The target is a GYD domain-containing protein from a Chloroflexota bacterium, and this sequence may be only one domain of it: MPVYVSLINLTDQGAKSIKDDPARVRAASRIAEREGCKMLAEWWTMGPYDAIMITEAPDDETINRFLLGAARQGNIRTVTLRAFTPDEIANILARLE
The starting binder is an antibody Fv, a heavy and a light variable domain, each numbered straight along its own chain: VH: EVQLVESGGGLVQPGGSLRLSCAASGFKSGYLDSHWVRQAPGKGLEWVGLIKPFTLETIYDPKFQDRATISADNSKNTAYLQMNSLRAEDTAVYYCAREYKGNLAYWGQGTLVTVSS VL: DIQMTQSPSSLSASVGDRVTITCRASRDIEDFLNWYQQKPGKAPKVLIYYADELEEGVPSRFSGSGSGTDYTLTISSLQPEDFATYYCLQDLDETYTFGQGTKVEIK

Structure prediction before any mutation:
């Protein structure tokens, strides 16, 4: 099952209500689970992004539907990367010519 | 077809230890939380604890926290339960389960541990 | 430390009866309640999650209701295969707690 890394910035709205963010993460996790996604980790960060989220999802459509649902709440903006595990990258490299 | 198989049950003396394994196969997800649940003969279900395989974080029922250790080997897709200082009341069938979509959707067959004095 | 009190501990019923089983939590569990069925010698099977969501493949005669501290499992018309023990489980935060179980027996 594919894994995704989302780089997250809070909007002005999200930053003003930052104390609510742990509850928002719990709610998002429950929504993701109903779609067959699993929120594997979230860390709040300093630097160019405010948080990072790691999610396992069935396919690109499913994770994108979840991410669009989160974005329409107005608290976050995301940049999302399709990640490959060590086993997945090893399999890809074994097929290089 | 998804499968969970417990092993490591059997007869143990009081004061002894158990180490149970839960081997998973056929799962599309690599990171479902693994739970241990036990059931004494003729009694109800009792949640022991869980492990989150991505972070290896563990959470226990306070009743077991001092003597239970849950671990995982992600390379073998296997979770473990170790319990020490066993007593007769620890006699039970021990189930592993995996959480999916917010519930314990997948269960093993259970393995019996008998603590006889 | 959320305690779950399930009632009754057992009941006798006939095929076709409407059966209700209740769980009471020691505090508000915000609909984080699941219902499981267990037959003798078998692992439990989930019926209901999030208080009222029916698991895929579970017959529609099973339904869940309630909120806050009080939750109910209803079997609208009991079938022969429904004679089993039923458990509620709270999964609000971090620790999980089963109710004591309700054995449904044939009258």
């Amino acid at each position: 099952m594919p894994v995704y890394v989302s780089l997250i910035n809070l909007t002005d709205q999200g930053a003003k209500s930052i104390k609510d963010d742990p509850a928002r993460v719990r709610a998002a996790s429950r929504i993701a689970e109903r779609e067959g996604c699993k929120m594997l980790a979230e860390w709040w960060t300093m630097g160019p992004y405010d948080a990072i989220m790691i999610t396992e999802a069935p396919d690109d459509e499913t994770i994108n539907r979840f991410l669009l649902g989160a974005a329409r709440q107005g608290n976050i903006r995301t940049v999302t990367l399709r990640a490959f595990t060590p086993d997945e990258i090893a399999n890809i490299l074994a097929r290089l010519e | 077809e998804v499968q969970l198989v417990e092993s490591g049950g059997g007869l143990v003396q009081p004061g002894g230890s158990l180490r149970l394994s839960c081997a998973a196969s056929g799962f599309k997800s690599g990171y479902l939380d693994s739970h241990w649940v036990r059931q004494a003969p003729g009694k109800g279900l009792e949640w022991v604890g869980l492990i989150k395989p991505f972070t290896l974080e563990t959470i226990y029922d306070p009743k077991f926290q001092d003597r239970a250790t849950i671990s995982a080997d992600n390379s073998k897709n296997t979770a473990y339960l170790q319990m020490n200082s066993l007593r007769a009341e620890d006699t039970a069938v021990y189930y592993c389960a995996r959480e999916y979509k917010g519930n314990l959707a997948y269960w093993g067959q259970g393995t019996l541990v008998t603590v006889s004095s | 430390d959320i305690q779950m009190t399930q009632s009754p501990s057992s009941l006798s019923a006939s095929v076709g009866d409407r059966v209700t089983i209740t769980c009471r939590a020691s505090r508000d569990i915000e609909d984080f309640l699941n219902w499981y069925q267990q037959k003798p010698g078998k692992a439990p099977k989930v019926l209901i999650y999030y208080a009222d969501e029916l698991e895929e493949g579970v017959p529609s005669r099973f339904s869940g209701s309630g909120s806050g501290t009080d939750y109910t499992l209803t079997i609208s018309s009991l079938q022969p295969e429904d004679f089993a023990t039923y458990y509620c489980l709270q999964d609000l935060d971090e620790t999980y707690t089963f109710g004591q179980g309700t054995k449904v027996e044939i009258k």
All of this is computed, structures and outcomes alike: a structure prediction model's reading of the interface, not a laboratory assay, decides every verdict you will hear. I write H: for the heavy chain and L: for the light chain, and a residue without a prefix belongs to the target.

We begin with the double mutant H:S29D/H:F54M. After H:S29D/H:F54M, the binder is predicted to bind much more loosely. In the starting design, H:S29 sits in the first heavy-chain loop, where it packs against M1 and hydrogen-bonds to E56. H:F54, in the second loop, lies on a greasy strand patch made of L40, A41 and I54. For the mutant, the model cannot settle on a trustworthy arrangement, so there are no new contacts to read. Methionine is still hydrophobic but has no aromatic ring, and that may be part of the loss. The two mutations arrive together, though, so neither can be blamed alone. The starting design remains the running best.

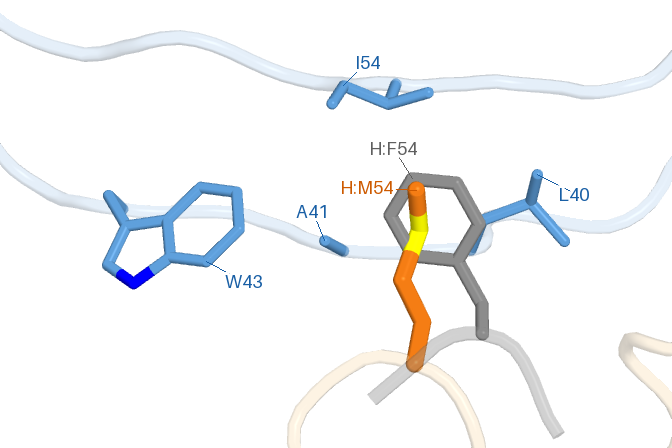
Close-up of H:F54M, with the old side chain gray, the new one orange, and target residues L40, A41, W43 and I54 blue. Dashes in these pictures mark polar contacts in a single prediction; the discussion ignores those that don't recur across predictions.

Now H:D33Y/H:G102F, again on the starting design. When H:D33Y/H:G102F is introduced, the complex with the target is predicted to be far weaker. H:D33 is in the first heavy loop and forms a salt bridge with K38, on a target strand. H:G102 is in the third heavy loop, close to E33 on a target helix but hardly in contact with it. Once more the modelled complex is too uncertain to give contacts for either new residue. Tyrosine carries no negative charge to pair with K38, which plausibly hurts, but the phenylalanine at 102 changes at the same moment, and this mutant cannot separate them. The starting design stays in place.

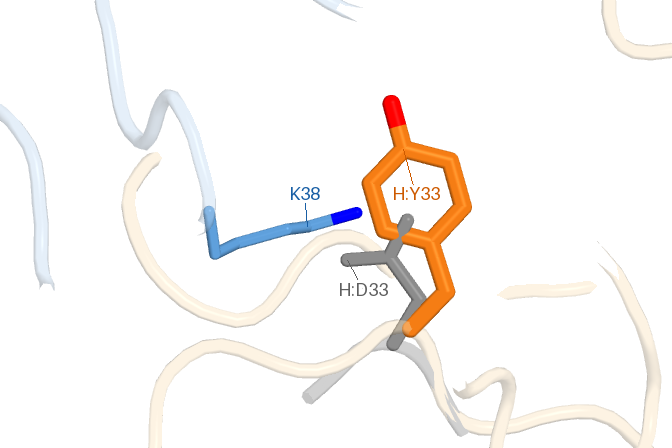
Close-up of H:D33Y, laid onto the earlier design's pose, beside target residue K38.

Next to H:S29 is a glycine, and here it becomes arginine: H:G30R, a single mutation. Incorporating H:G30R is expected to boost affinity. The glycine makes a hydrogen bond to E56 through its backbone, and the arginine keeps that bond. What is new is a salt bridge from the arginine to D87, on a target helix. The light chain also gains something: the backbone of L:L92 now hydrogen-bonds to the target's R30. In exchange, H:Y31 stops packing against E56 and keeps only L40. The likely reason for the gain is simple charge pairing, a positive side chain reaching an acid that glycine could not reach. Because the mutation is alone, the credit is its own. H:G30R is carried forward, and this design becomes the running best.

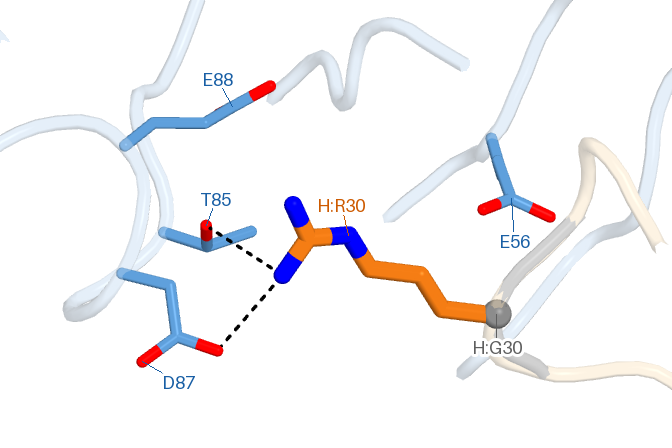
Close-up of H:G30R, with target residues E56, T85, D87 and E88.

On that new background comes H:K28R/H:F54L. With H:K28R/H:F54L installed, the binder is predicted to prove a far inferior one. This time the model does give contacts to compare. At position 28, lysine and arginine both pack on M1 and hydrogen-bond to it backbone to backbone, and the arginine side chain adds a hydrogen bond to the backbone of P58. At position 54, the phenylalanine touches L40, A41 and I54, while the leucine keeps only L40. H:Y31 regains its packing on E56, and the light-chain backbone bond to the target's R30 disappears. The smaller leucine probably covers too little of the greasy patch, though the pairing with H:K28R leaves that as an inference. The mutant is dropped.

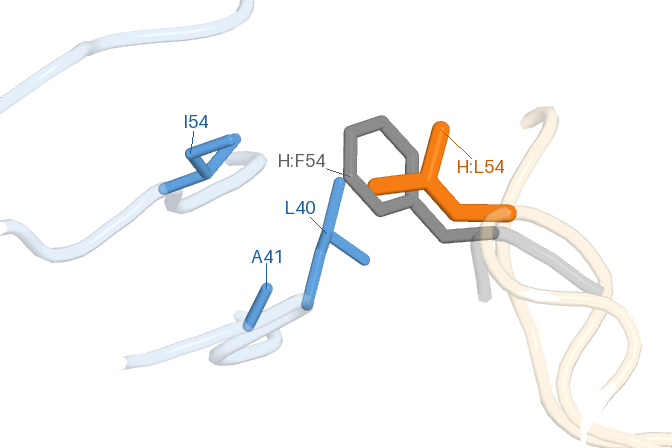
Close-up of H:F54L, with target residues L40, A41 and I54.

The new arginine itself changes in H:R30T/H:G102R. After H:R30T/H:G102R, the binder is predicted to bind more loosely, a plain drop and not a collapse. H:R30 had the backbone hydrogen bond to E56 and the salt bridge to D87. Threonine has neither, and only grazes E56. Meanwhile H:R102 packs on E33 and forms a salt bridge with it, but it also ends up near another positive charge, the target's R30. The light chain loses a backbone hydrogen bond from L:D91 to that same R30. So one salt bridge is gained and another lost, and the loss of the positive charge facing D87 is a reasonable suspect. With two mutations in play, it is no more than that. H:R30 and H:G102 stay.

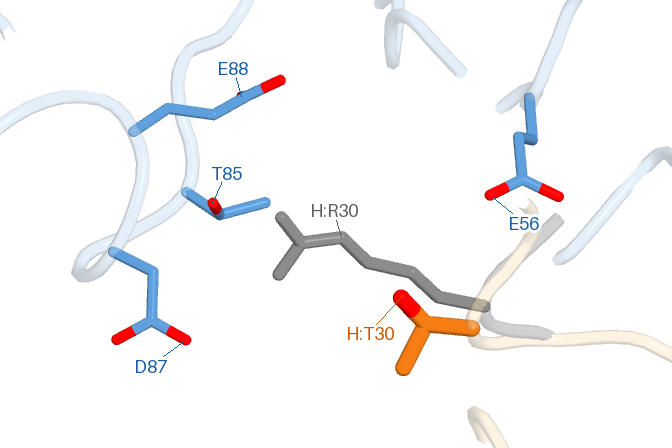
Close-up of H:R30T, with target residues E56, T85, D87 and E88.

Then H:Y31N, a single mutation in the same first heavy loop. When H:Y31N is introduced, the complex with the target is predicted to be no different. In the running best, H:Y31 packs on L40. The asparagine packs there too, touches E56 as well, and hydrogen-bonds to it. Against this, two backbone hydrogen bonds vanish: the one from H:R30 to E56, and the one from L:D91 to the target's R30. The polar asparagine seems to gain at E56 roughly what the interface gives up elsewhere. An even result does not displace the running best, so H:Y31 remains.

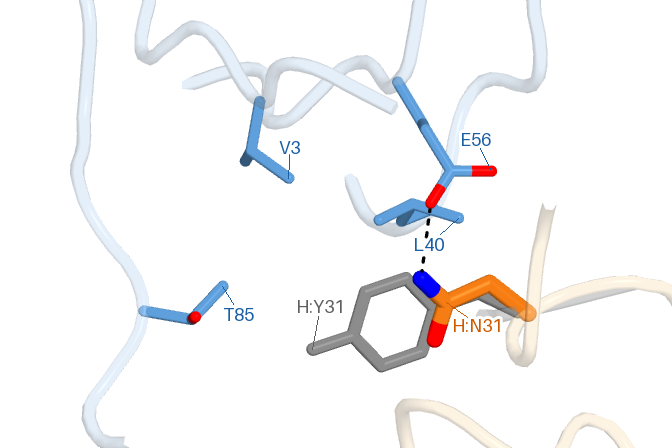
Close-up of H:Y31N, with target residues V3, L40, E56 and T85.

Two positions we have already met return together in H:R30Y/H:F54M. Incorporating H:R30Y/H:F54M is expected to reduce affinity sharply. Before the change, H:R30 holds E56 through its backbone and D87 through its salt bridge, and H:F54 covers L40, A41 and I54. Afterwards the model offers no placement it trusts, so we cannot say which of these contacts survive. Tyrosine has no positive charge to offer D87, and that fits the drop seen with threonine at this position. Methionine at 54 has now turned up in two poor mutants, each time with a partner, so its own share is still unproven. The running best does not change.

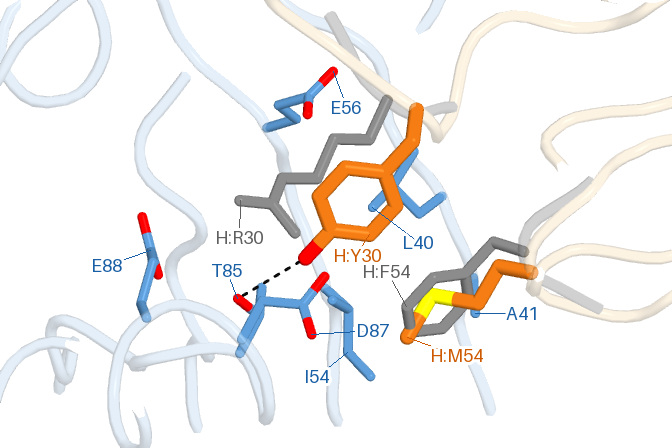
Close-up of H:F54M and H:R30Y, with target residues L40, A41, I54, E56, T85, D87 and E88.

Back to position 31, with H:Y31F. With H:Y31F installed, the binder is predicted to prove an equivalent one. The only difference between these side chains is the tyrosine's hydroxyl. Tyrosine packs on L40; phenylalanine packs on L40, E56 and T85. The backbone hydrogen bond from L:L92 to the target's R30 is lost along the way. The hydroxyl therefore looks dispensable, and the wider packing does not turn into a predicted gain. The tyrosine stays.

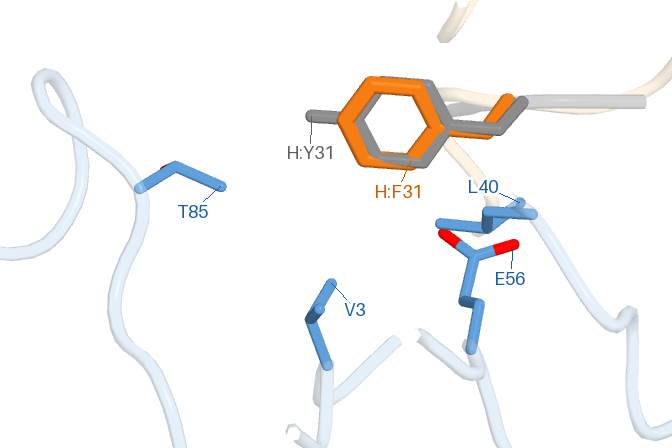
Close-up of H:Y31F, with target residues V3, L40, E56 and T85.

Here the two chains change at once: H:E99R/L:F32Y. After H:E99R/L:F32Y, the binder is predicted to bind tighter. H:E99, in the third heavy loop, is an acid sitting near another acid, E33 on the target helix. Arginine reverses that relationship: it packs on E33 and forms a salt bridge with it, although it also comes near the target's R30, a like charge. On the light chain, L:F32 packs on the target's R30, and L:Y32 does the same. L:Y50 loses its packing on R34. Swapping a clash of like charges for an attraction is the likeliest source of the gain, but no mutant here tests the two mutations apart. Both are carried forward, and this design is now the running best.

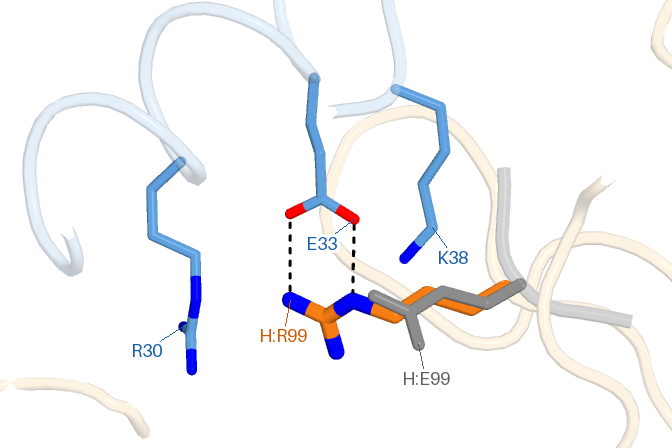
Close-up of H:E99R, with target residues R30, E33 and K38.

On this background, take H:Y31L/H:D33G. When H:Y31L/H:D33G is introduced, the complex with the target is predicted to be far weaker. H:Y31 was packing on L40 and E56, and H:D33 was in its salt bridge with K38. The model finds no dependable pose for the mutant. Glycine has no side chain at all, so it cannot pair with K38, and the tyrosine mutant at 33 lacked the needed charge as well. That makes the lost salt bridge a fair suspect, while the part played by leucine stays open. The running best holds.

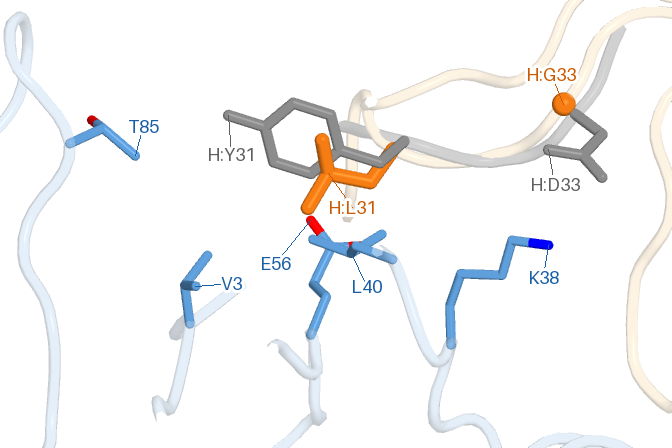
Close-up of H:Y31L and H:D33G, laid onto the earlier design's pose, with target residues V3, K38, L40, E56 and T85.

Staying in that first heavy loop, we come to H:S29N/H:Y31R. Incorporating H:S29N/H:Y31R is predicted to reduce affinity greatly. Yet look at the contacts. H:N29 keeps the hydrogen bond to E56, though it no longer packs on M1. H:R31 still packs on L40 and forms a salt bridge with E56, and L:Y50 packs on R34 again. On the other side, the backbone bond from H:R30 to E56 is gone, and H:Y100 and H:K101 both lose their packing on G36. So a new salt bridge does not guarantee a better interface. These changes point downward on balance, but they do not really account for so large a drop. Neither mutation is kept.

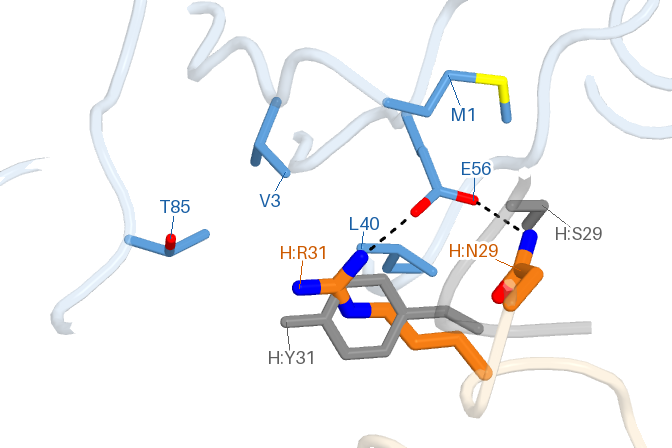
Close-up of H:Y31R and H:S29N, with target residues M1, V3, L40, E56 and T85.

Over to the third light-chain loop, with L:L92D/L:T95P. With L:L92D/L:T95P installed, the binder is predicted to prove a superior one. In the running best, neither residue has a lasting contact with the target. In the mutant, the backbone of L:D92 hydrogen-bonds to both R26 and R30 on the target helix, and L:Y50 packs on R34. L:P95 still makes no steady contact. There is a price: H:Y100 leaves G36, and L:D91 gives up a salt bridge with the target's R30. An acid beside two arginines suits the local charge, which probably helps, but the proline might contribute indirectly, and the pair is never split. Both mutations go forward into a new running best.

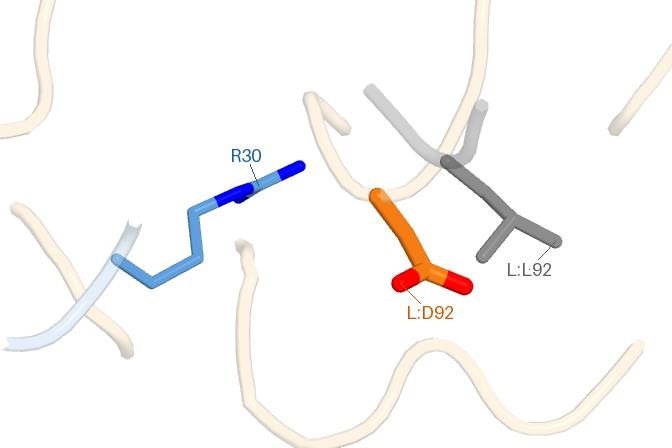
Close-up of L:L92D, with target residue R30.

Now H:G102F returns, this time by itself. After H:G102F, the binder is predicted to bind much more loosely. The glycine barely meets E33, so there is little direct contact to lose, and the model gives no reliable pose to show where the phenylalanine goes. The probable trouble is bulk, at a spot where glycine has no side chain. Since nothing else changes, this large predicted loss belongs to the mutation itself, and it casts the earlier H:D33Y/H:G102F mutant in a new light: the phenylalanine could have done much of that damage. Glycine stays.

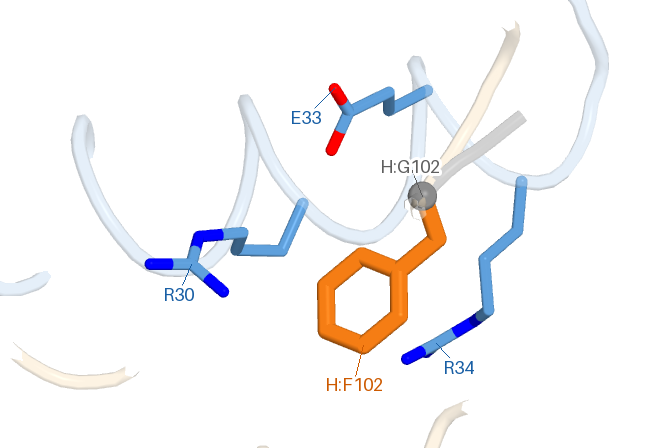
Close-up of H:G102F, laid onto the earlier design's pose, with target residues R30, E33 and R34.

The same glycine becomes an acid in H:G102E. When H:G102E is introduced, the complex with the target is predicted to be far weaker. Again the pose is too doubtful to read. You might blame the charge, since glutamate would arrive near E33, another acid. But phenylalanine, with no charge, falls just as heavily, so the simpler inference is that this position does not welcome a side chain. The running best is unchanged.

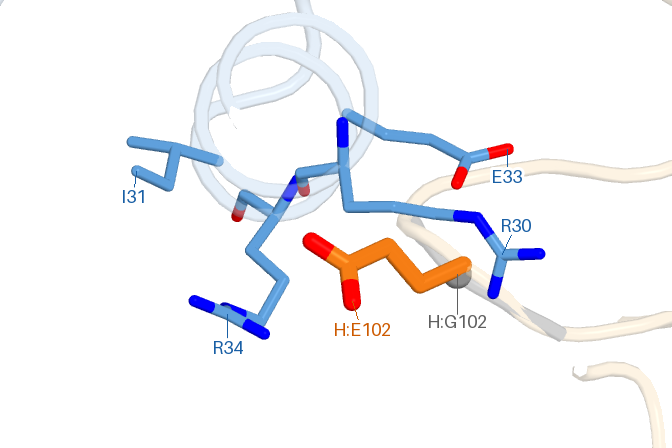
Close-up of H:G102E, laid onto the earlier design's pose, with target residues R30, I31, E33 and R34.

Consider H:S29G/H:F54D. Incorporating H:S29G/H:F54D is expected to reduce affinity by a wide margin. The serine was packing on M1 and bonding to E56; the phenylalanine was spread over L40, A41 and I54. No credible pose comes back for the mutant. A charged aspartate is a poor match for that hydrophobic patch, which is the likeliest problem, though the loss of the serine side chain may add to it. Both original residues stay.

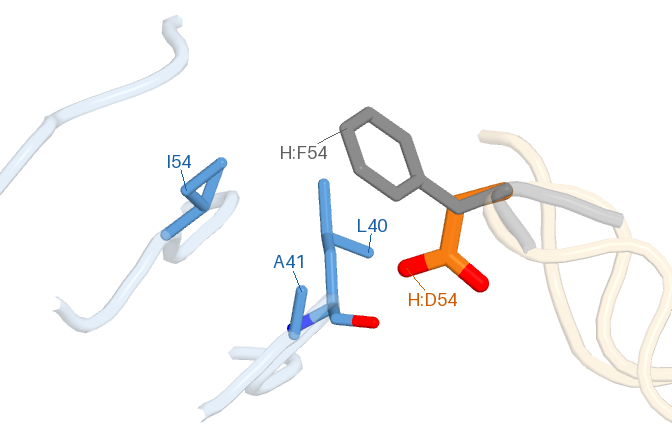
Close-up of H:F54D, laid onto the earlier design's pose, with target residues L40, A41 and I54.

H:S29A/H:G102N touches two positions we know. With H:S29A/H:G102N installed, the binder is predicted to prove a far inferior one. H:S29 had its packing on M1 and its hydrogen bond to E56, and H:G102 had its faint contact with E33. What replaces them is unclear, because the model is unsure of the complex. Asparagine puts a side chain where glycine had none, and that agrees with the two single mutants at 102. How much alanine adds to the loss is unknown. The running best stands.

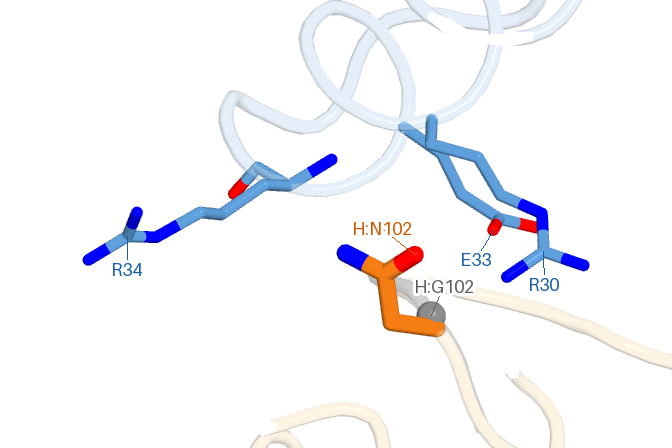
Close-up of H:G102N, with target residues R30, E33 and R34.

And L:Y50E, in the second light-chain loop. After L:Y50E, the binder is predicted to bind about as before. The tyrosine packs on R34; the glutamate packs there too and adds a salt bridge. L:D91 also picks up a salt bridge with the target's R30. But the backbone hydrogen bonds from L:D92 to R26 and R30 are both lost. Opposite charges attract at R34, and the losses next door plausibly cancel the benefit. L:Y50 is retained.

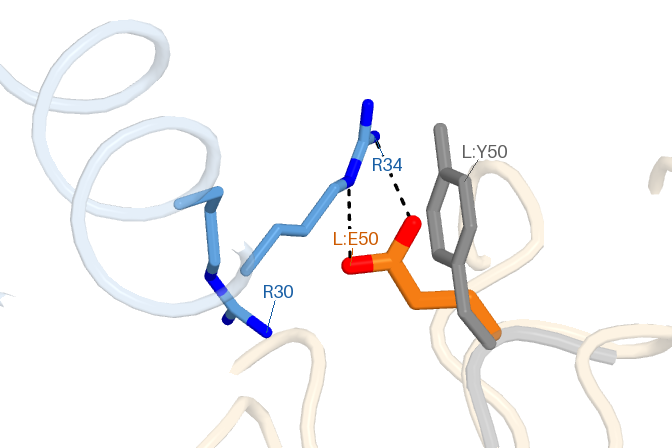
Close-up of L:Y50E, with target residues R30 and R34.

So the overall best is the design that carries H:G30R, H:E99R, L:F32Y, L:L92D and L:T95P, and it is predicted to bind far better than the starting design. Its sequence: VH: EVQLVESGGGLVQPGGSLRLSCAASGFKSRYLDSHWVRQAPGKGLEWVGLIKPFTLETIYDPKFQDRATISADNSKNTAYLQMNSLRAEDTAVYYCARRYKGNLAYWGQGTLVTVSS VL: DIQMTQSPSSLSASVGDRVTITCRASRDIEDYLNWYQQKPGKAPKVLIYYADELEEGVPSRFSGSGSGTDYTLTISSLQPEDFATYYCLQDDDEPYTFGQGTKVEIK

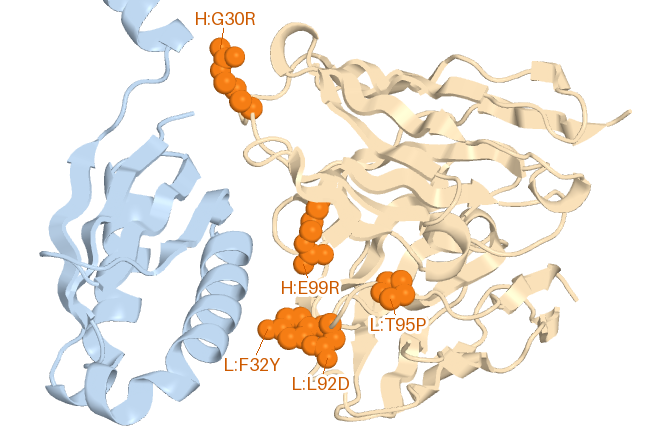
The whole final complex, with the target pale blue, the binder pale orange, and the side chains that differ from the start shown as orange spheres.

What does this target want from a binder, as far as the predictions go? At the strand patch of L40, A41 and I54, they favor a large aromatic at H:54; methionine, leucine and aspartate all appear in much weaker mutants, though always with a partner mutation. Facing K38, they favor an acid at H:33, with the same caution. Facing D87, they favor a positive side chain at H:30, and here the gain from glycine to arginine stands on its own. Near E33, arginine at H:99 looks better than glutamate, and near R26 and R30, aspartate at L:92 looks better than leucine, but each of those came with a companion. Serine at H:29 is worth keeping for M1 and E56, since every mutant that replaces it is predicted to do much worse, again never alone. H:31 accepts tyrosine, phenylalanine or asparagine, while leucine and arginine appear there only in much weaker double mutants; L:50 accepts tyrosine or glutamate. Above all, leave H:G102 as glycine: two single mutants there are predicted to lose heavily, and the arginine and asparagine versions, each with a partner, also fall. And avoid judging a mutation by one new salt bridge, because the rest of the interface may shift to pay for it.